The target is a DUF7455 domain-containing protein from Actinomycetes.

Target sequence: MAQIAPDTTSLDERDSSHRLTASDRCDSCGAQAYIRVAIGSSELLFCAHHGKKYQDKLATIASNWHDESDRLLQDNRA

Starting nanobody, numbered sequentially rather than by an antibody scheme: QVQLQESGGGLVQAGGSLRLSCAASGTTSSINESGWYRQAPGKEREFVATIRRSGSLRYADSVKGRFTISRDNAKNTVYLQMNSLKPEDTAVYYCAVFRLGDDIDEYWGQGTQVTVSS

A model of the two together, with the target as the first chain:
């Protein structure tokens, strides 16, 4: 599909496509979260900085890692 | 070096209420998320509710509208107010916290039994 995006009406809808928004805050520092980590039944949220800080530990305990930080590079408002 | 002590469990009739408490002691200054989880016999442990440092709350769909999580930072205590209890709420309830310092530390309480009779 040709990348004419972001066209017309889709820009606001893209913010919800990865399930993290500006209201989702890093559990370490309170900045906007871009990373969601499942640890058993628990969930932690991180900004890109703290996701990187804890990356080695999270790799050993996380059951799922969802990283949306690249979305800032693809969103022409990022 | 966080220790958690749950209390407030017990036997209650359906429709009744209980308030669980989770008191934290030790190095509590960096607790970033606190929550309640439960495990019924023969089932996996499931999420019930969490409160983040930001104040953001999350609830399992099965308890929304009936359970309320809250926190008293001065007492380092997290509460779970459980109203309109049902037999399916019967489980061991666990308190858990995450501390995010130089590393990620997860701490769990020993559990407190909640039994809801019909």
């Amino acid at each position: 599909m040709a990348q004419i995006a972001p066209d017309t009406t889709s820009l606001d809808e893209r913010d919800s496509s990865h399930r993290l928004t500006a209201s989702d805050r890093c559990d370490s520092c309170g900045a906007q979260a871009y990373i969601r980590v499942a640890i058993g039944s628990s969930e932690l949220l991180f900004c890109a900085h703290h996701g990187k800080k804890y990356q080695d530990k999270l790799a050993t305990i996380a059951s799922n890692w969802h990283d949306e930080s690249d979305r800032l590079l693809q969103d022409n408002r990022a | 070096q966080v220790q958690l002590q749950e209390s407030g469990g017990g036997l209650v009739q359906a429709g009744g209420s209980l308030r669980l408490s989770c008191a934290a002691s030790g190095t509590t200054s960096s607790i970033n998320e606190s929550g309640w989880y439960r495990q019924a016999p023969g089932k996996e442990r499931e999420f019930v509710a969490t409160i983040r440092r930001s104040g953001s709350l999350r609830y399992a769909d099965s308890v929304k509208g009936r359970f309320t999580i809250s926190r008293d930072n001065a007492k380092n205590t997290v509460y779970l107010q459980m109203n309109s209890l049902k037999p399916e709420d019967t489980a061991v309830y666990y308190c858990a916290v995450f501390r995010l310092g130089d590393d990620i530390d997860e701490y769990w309480g020993q559990g407190t039994q909640v039994t809801v009779s019909s």

All structures and binding effects described here were computed, not measured.

## Design 1: S54->Y

In the starting nanobody, S54 in CDR2 made no lasting contact with the target. Replacing it with tyrosine greatly increased predicted affinity. The new ring lay against the target's D27, C29 and G30, although the binder's R52 lost a hydrogen bond to the backbone of target E43. Tyrosine probably helped by covering a loop that serine was too short to reach. This design became the parent sequence.

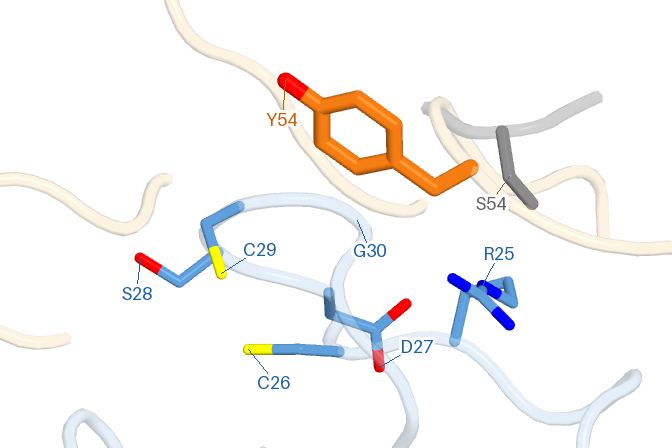
S54->Y, with the old side chain in gray, the new one in orange and target residues R25 to G30 in blue. In every panel, a dashed line is a polar contact in that particular model; only those that persist from model to model count as bonds in the text.

## Design 2: Y54->H

The binder's new Y54, resting on target D27, C29 and G30, was next changed to histidine. The result was a far poorer predicted binder. Histidine touched the target's R25 instead, and the binder's R52 regained its hydrogen bond. The smaller, more polar ring apparently could not cover the loop as tyrosine had, and Y54 was kept.

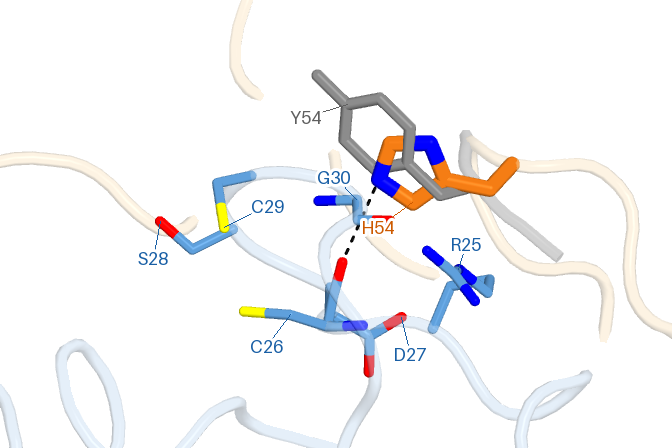
Y54->H beside the target loop from R25 to G30.

## Design 3: E33->V/F98->W/L100->I/I104->V

In CDR1, E33 touched the target's L44 and sat near the like charge of its D27. In CDR3, F98 contacted target I39, S42 and L44, L100 met D27 and S28, and I104 lay against the target's helical residues Y54, K57 and L58.

Together, the substitutions were predicted to strengthen binding. V33 touched target D27 and L44, W98 kept S42 and L44, and I100 added F46 and Y54. V104 stayed against target Y54 and L58 and made a backbone hydrogen bond to K57, while the binder's G101 lost one to K53. Relief of charge repulsion at D27 is a plausible reason, but no substitution was tested alone. All four entered the parent sequence.

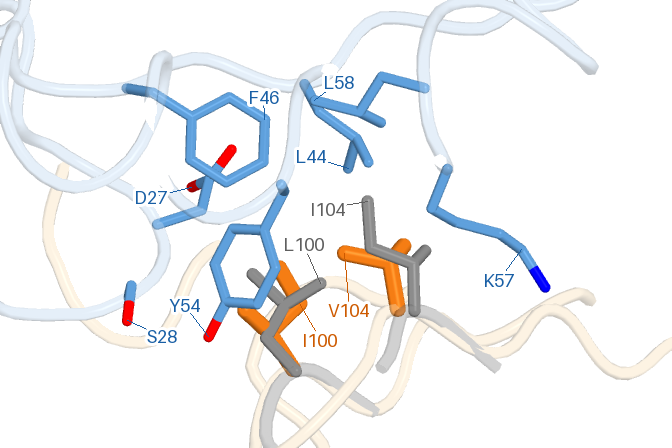
I104->V and L100->I, with target residues including D27, S28, F46, Y54, K57 and L58.

## Design 4: V33->E/R52->K/R58->K/G101->A

The binder's V33 touched target D27 and L44. In CDR2, R52 formed salt bridges with target D27 and E43, bonded to the E43 backbone and leaned on L45, while R58 also paired with E43. The backbone of G101 in CDR3 hydrogen-bonded to target Y54.

Predicted affinity decreased, and the set was dropped. K58 and A101 preserved the old interactions, but K52 lost the E43 salt bridge and the L45 contact, and E33 put a negative charge back beside D27. Either change could have outweighed the contacts gained elsewhere with target I39 and S42.

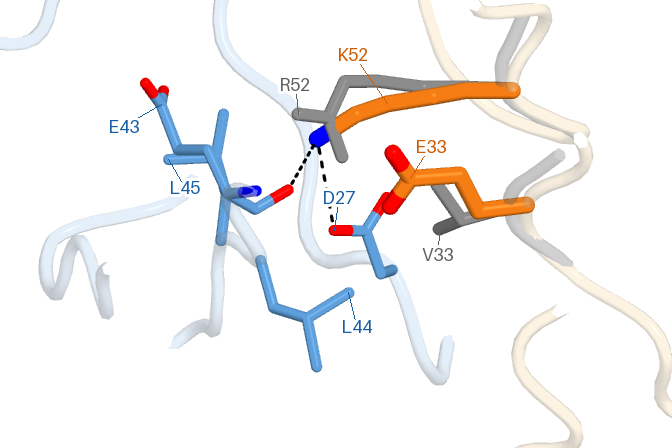
R52->K and V33->E, with target D27, E43, L44 and L45.

## Design 5: S56->G

S56 in CDR2 only grazed the target's S23. With glycine in its place, predicted affinity was about the same. G56 had no stable contact, suggesting that the serine side chain had contributed little. The parent sequence was retained.

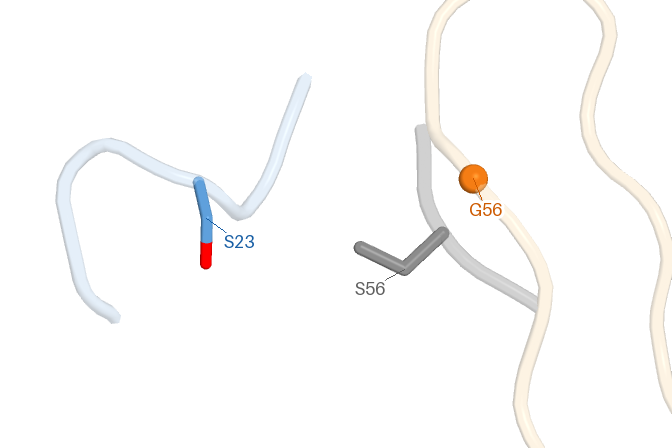
S56->G near target S23.

## Design 6: Y54->A

This substitution removed the ring of the binder's Y54, which by now spanned target D27, S28, C29 and G30. It was predicted to diminish binding. Alanine no longer reached the loop, and the binder's R52 and V104 lost hydrogen bonds, although framework F47 gained one to target S41. This supported the idea that covering the loop mattered, and tyrosine stayed.

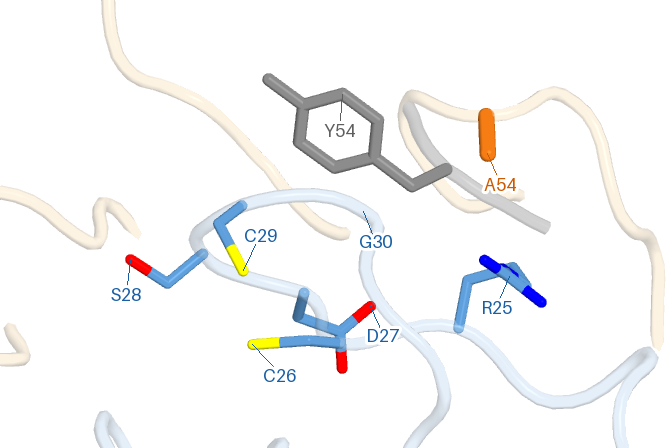
Y54->A alongside target residues R25 to G30.

## Design 7: S56->A

The binder's S56, with its faint contact to target S23, was this time changed to alanine. The design was neither a better nor a poorer predicted binder, and was not adopted. Like glycine, alanine made no persistent contact, so the serine hydroxyl appeared dispensable.

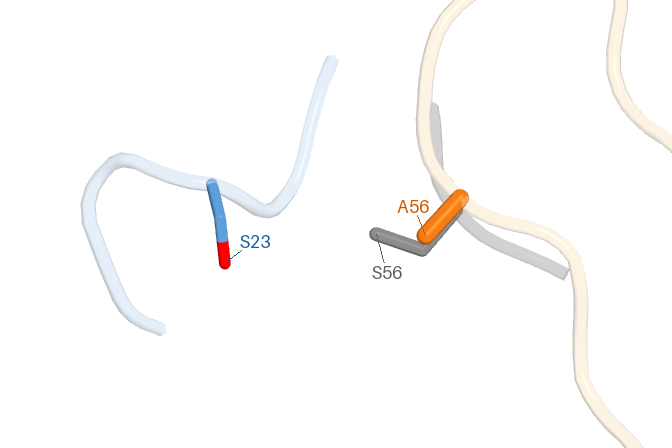
S56->A near target S23.

## Design 8: D102->T

D102 in CDR3 brushed the target's K53 and Y54. Threonine left predicted affinity essentially unchanged. It made the same marginal contacts, while the binder's V104 lost its backbone hydrogen bond to target K57. The negative charge seemed to add little despite the nearby lysine, and the parent sequence stood.

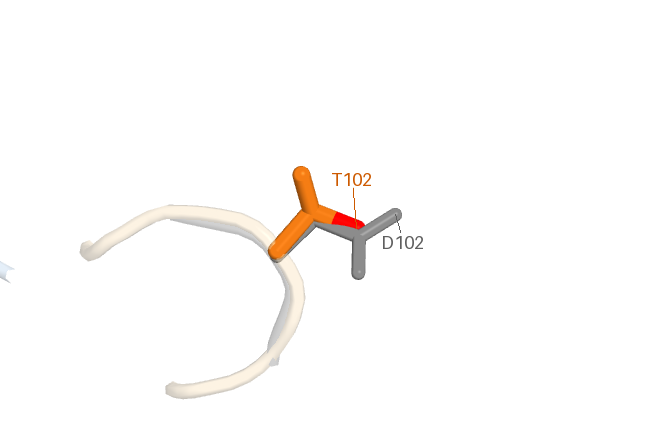
D102->T, with no target residue close enough to be drawn.

## Design 9: V33->A/Y54->P/D103->S/V104->L

The binder's V33 contacted target D27 and L44, and its Y54 covered the loop from D27 to G30. In CDR3, D103 touched target K57, while V104 met target Y54 and L58 and bonded to K57 through its backbone.

The combination was predicted to weaken binding severely and was discarded. The nanobody could not be placed reliably on the target, so there were no new contacts to interpret. Losing the tyrosine probably contributed, given designs 2 and 6, but its share could not be separated from the rest.

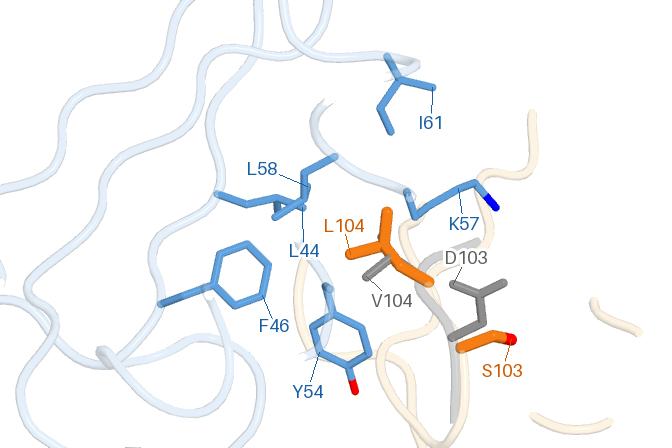
V104->L and D103->S, with target residues including F46, Y54, K57 and L58.

## Design 10: E106->M

E106 in CDR3 sat at the edge of the interface, just reaching target I39. Methionine here was predicted to boost binding. M106 itself only skimmed target S42, but the binder's W98 gained contact with I39 and traded its packing against S42 for a hydrogen bond. Meanwhile, binder I100 and D103 lost packing against target F46 and K57, respectively.

The contacts did not clearly explain the gain. An uncharged neighbor may have helped the tryptophan settle against the target's strands. This design became the parent sequence.

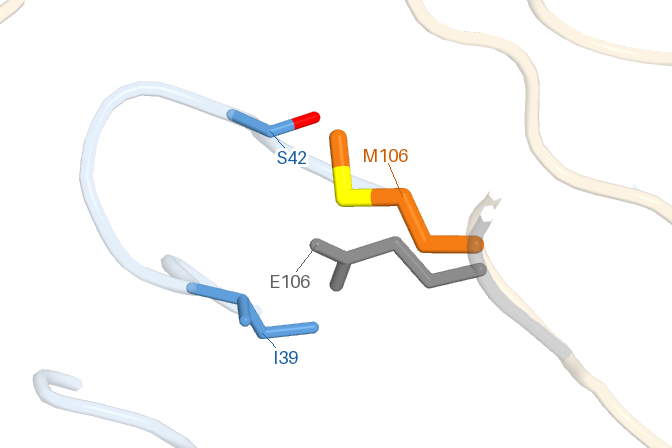
E106->M, with target I39 and S42.

## Design 11: R58->G/I100->L/G101->P/D102->N

The binder's R58 formed a salt bridge with target E43, and I100 touched target D27, S28 and Y54. Further along CDR3, G101 hydrogen-bonded to that same tyrosine, and D102 lightly contacted it and K53.

This design was a poorer predicted binder and was set aside. G58 made no stable contact, and L100 lost target S28. P101 picked up S28 and kept the backbone hydrogen bond, while N102 remained peripheral. The missing salt bridge is one likely cost, though proline might also have constrained CDR3 unfavorably.

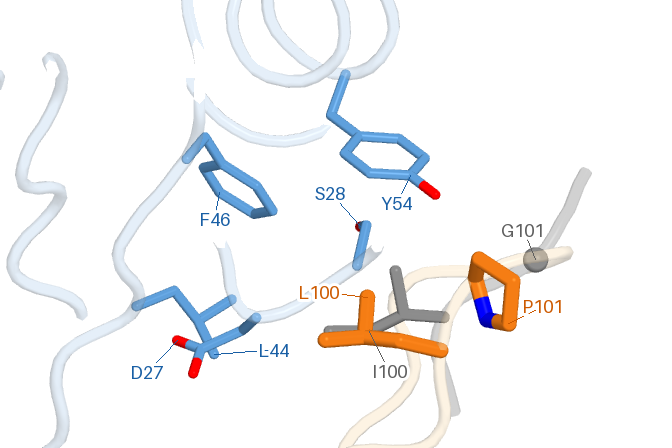
I100->L and G101->P, with target D27, S28, L44, F46 and Y54.

## Design 12: V104->E

The binder's V104 nestled against target Y54 and L58, with its backbone bonded to K57. On changing it to glutamate, predicted affinity decreased sharply. E104 still touched these residues, but lost the hydrogen bond and formed no salt bridge with K57. The binder's V33 also lost contact with target L44. Pressing a carboxylate against a largely nonpolar patch probably cost it favorable interactions with water and gave little back. Valine was kept.

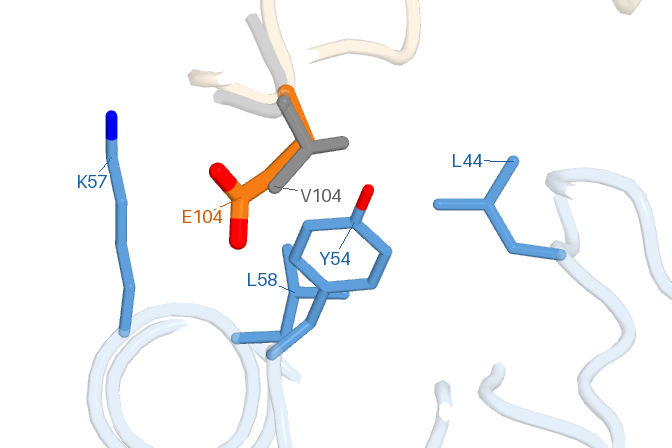
V104->E, with target L44, Y54, K57 and L58.

## Design 13: D102->E

This substitution lengthened the binder's D102, which scarcely reached target K53 and Y54, while keeping its charge. Predicted binding held roughly steady. Glutamate engaged those residues no more closely, consistent with a tolerant position on the rim of the interface. The parent sequence kept aspartate.

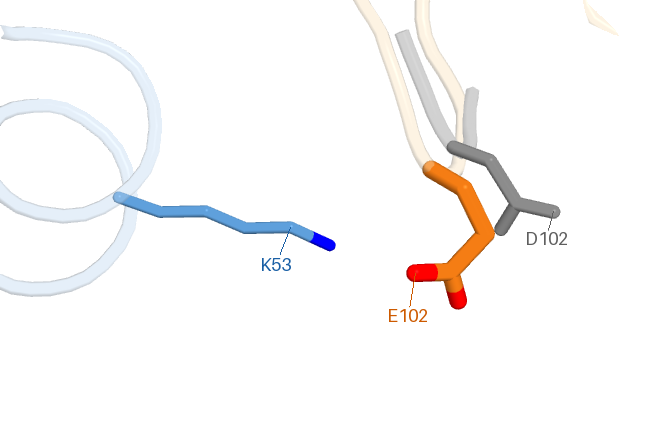
D102->E near target K53.

## Design 14: R52->Y/W98->L/G101->W/D105->Q

The binder's R52 paired with target D27 and E43 and touched L45, while W98 lay on target I39 and L44 and hydrogen-bonded to S42. Also in CDR3, G101 bonded to target Y54, and D105 formed a salt bridge with target K57.

Replacing all four was predicted to diminish binding greatly, and none was carried forward. No trustworthy model of the complex emerged. Lost salt bridges, a smaller side chain at 98 and crowding at 101 were all possible causes.

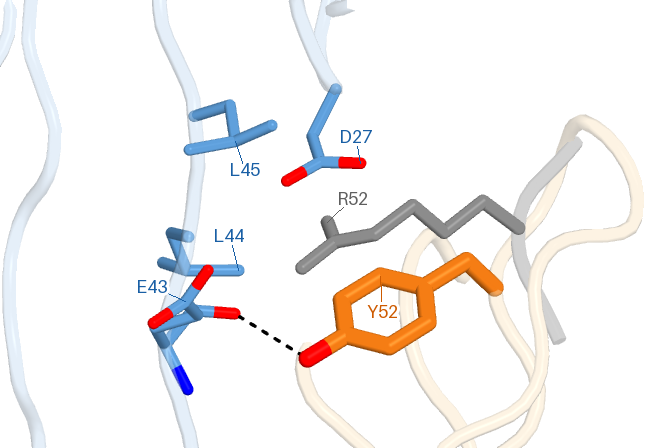
R52->Y, with target D27, E43, L44 and L45.

## Design 15: Y54->F/R58->V/G101->L/V104->L

In CDR2, Y54 covered target D27 to G30, and R58 paired with target E43. In CDR3, G101 and V104 made backbone hydrogen bonds to target Y54 and K57, respectively, with the valine also touching target Y54 and L58.

The substitutions were predicted to weaken binding, so the parent sequence remained. F54, L101 and L104 preserved the earlier contacts, and L104 added target F46. V58, however, lost the salt bridge and only grazed target R14. That loss echoed design 11, but the missing tyrosine hydroxyl or the extra bulk in CDR3 could also have mattered.

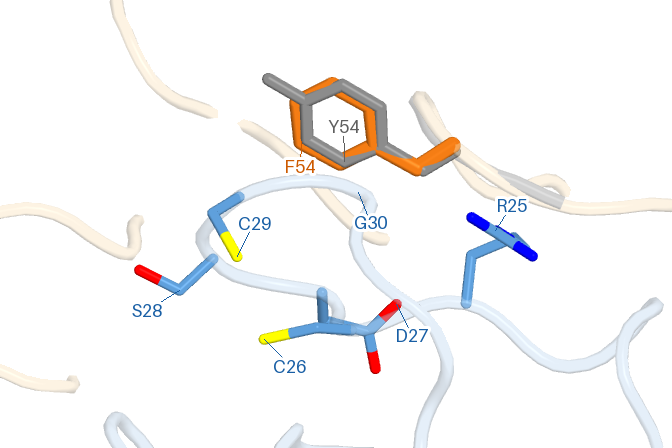
Y54->F beside target residues R25 to G30.

## Design 16: N32->Q/Y54->I/G55->L/D103->S

N32 in CDR1 hydrogen-bonded to the backbone of target D27. The binder's Y54 lay along the same loop, G55 just reached target R25, and D103 now formed a salt bridge with target K57.

Predicted affinity decreased, and the design was not kept. Q32 touched D27 without the hydrogen bond, I54 met only target R25 and G30, and L55 found no steady partner. S103 merely brushed target Y54, although binder I100 regained target F46. Reduced loop coverage and lost polar interactions may each have played a part.

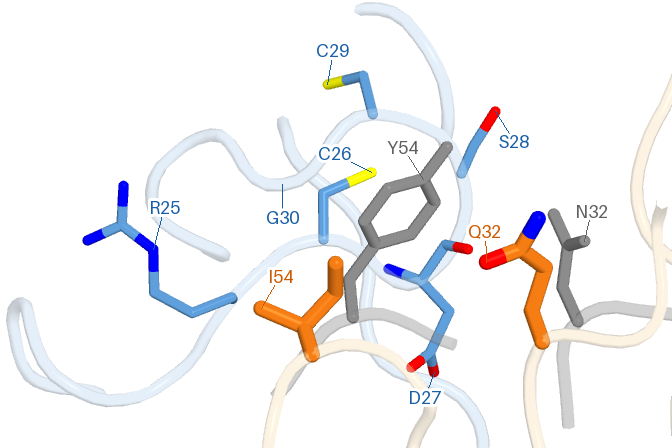
Y54->I and N32->Q, with target residues R25 to G30.

## The final design and what the target favors

Design 10 was the best overall. It carried E33->V/S54->Y/F98->W/L100->I/I104->V/E106->M, had a confidently modelled interface and was a far better predicted binder than the starting nanobody.

Final sequence: QVQLQESGGGLVQAGGSLRLSCAASGTTSSINVSGWYRQAPGKEREFVATIRRYGSLRYADSVKGRFTISRDNAKNTVYLQMNSLKPEDTAVYYCAVWRIGDDVDMYWGQGTQVTVSS

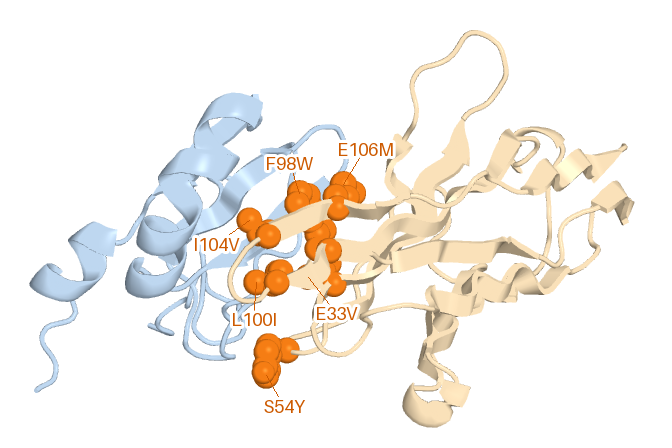
The final complex, with the target in pale blue, the binder in pale orange and side chains that differ from the start as orange spheres.

The predictions most clearly favored a large aromatic ring at binder position 54, covering the target loop from D27 to G30. Tyrosine outperformed serine, histidine and alanine, while phenylalanine was never tested alone. Around the target's acidic D27 and E43, the favored binder had arginines at 52 and 58, a neutral valine at 33 and a hydrogen-bonding asparagine at 32, though this evidence came from combined substitutions.

In CDR3, the favored design offered nonpolar side chains: W98 against target I39 and L44, I100 between the target's loop and its Y54, V104 against target Y54 and L58, and methionine rather than glutamate at 106. Around them, framework Y37 hydrogen-bonded to target S42, the binder's G101 backbone bonded to target Y54, and its D103 and D105 paired with target K57. Binder positions 56 and 102 tolerated the modest changes tried.

The predictions argued most directly against shrinking the binder's Y54 or placing an acidic side chain at 104. Less directly, they also disfavored a negative charge at 33 and giving up the arginines that faced the target's D27 and E43.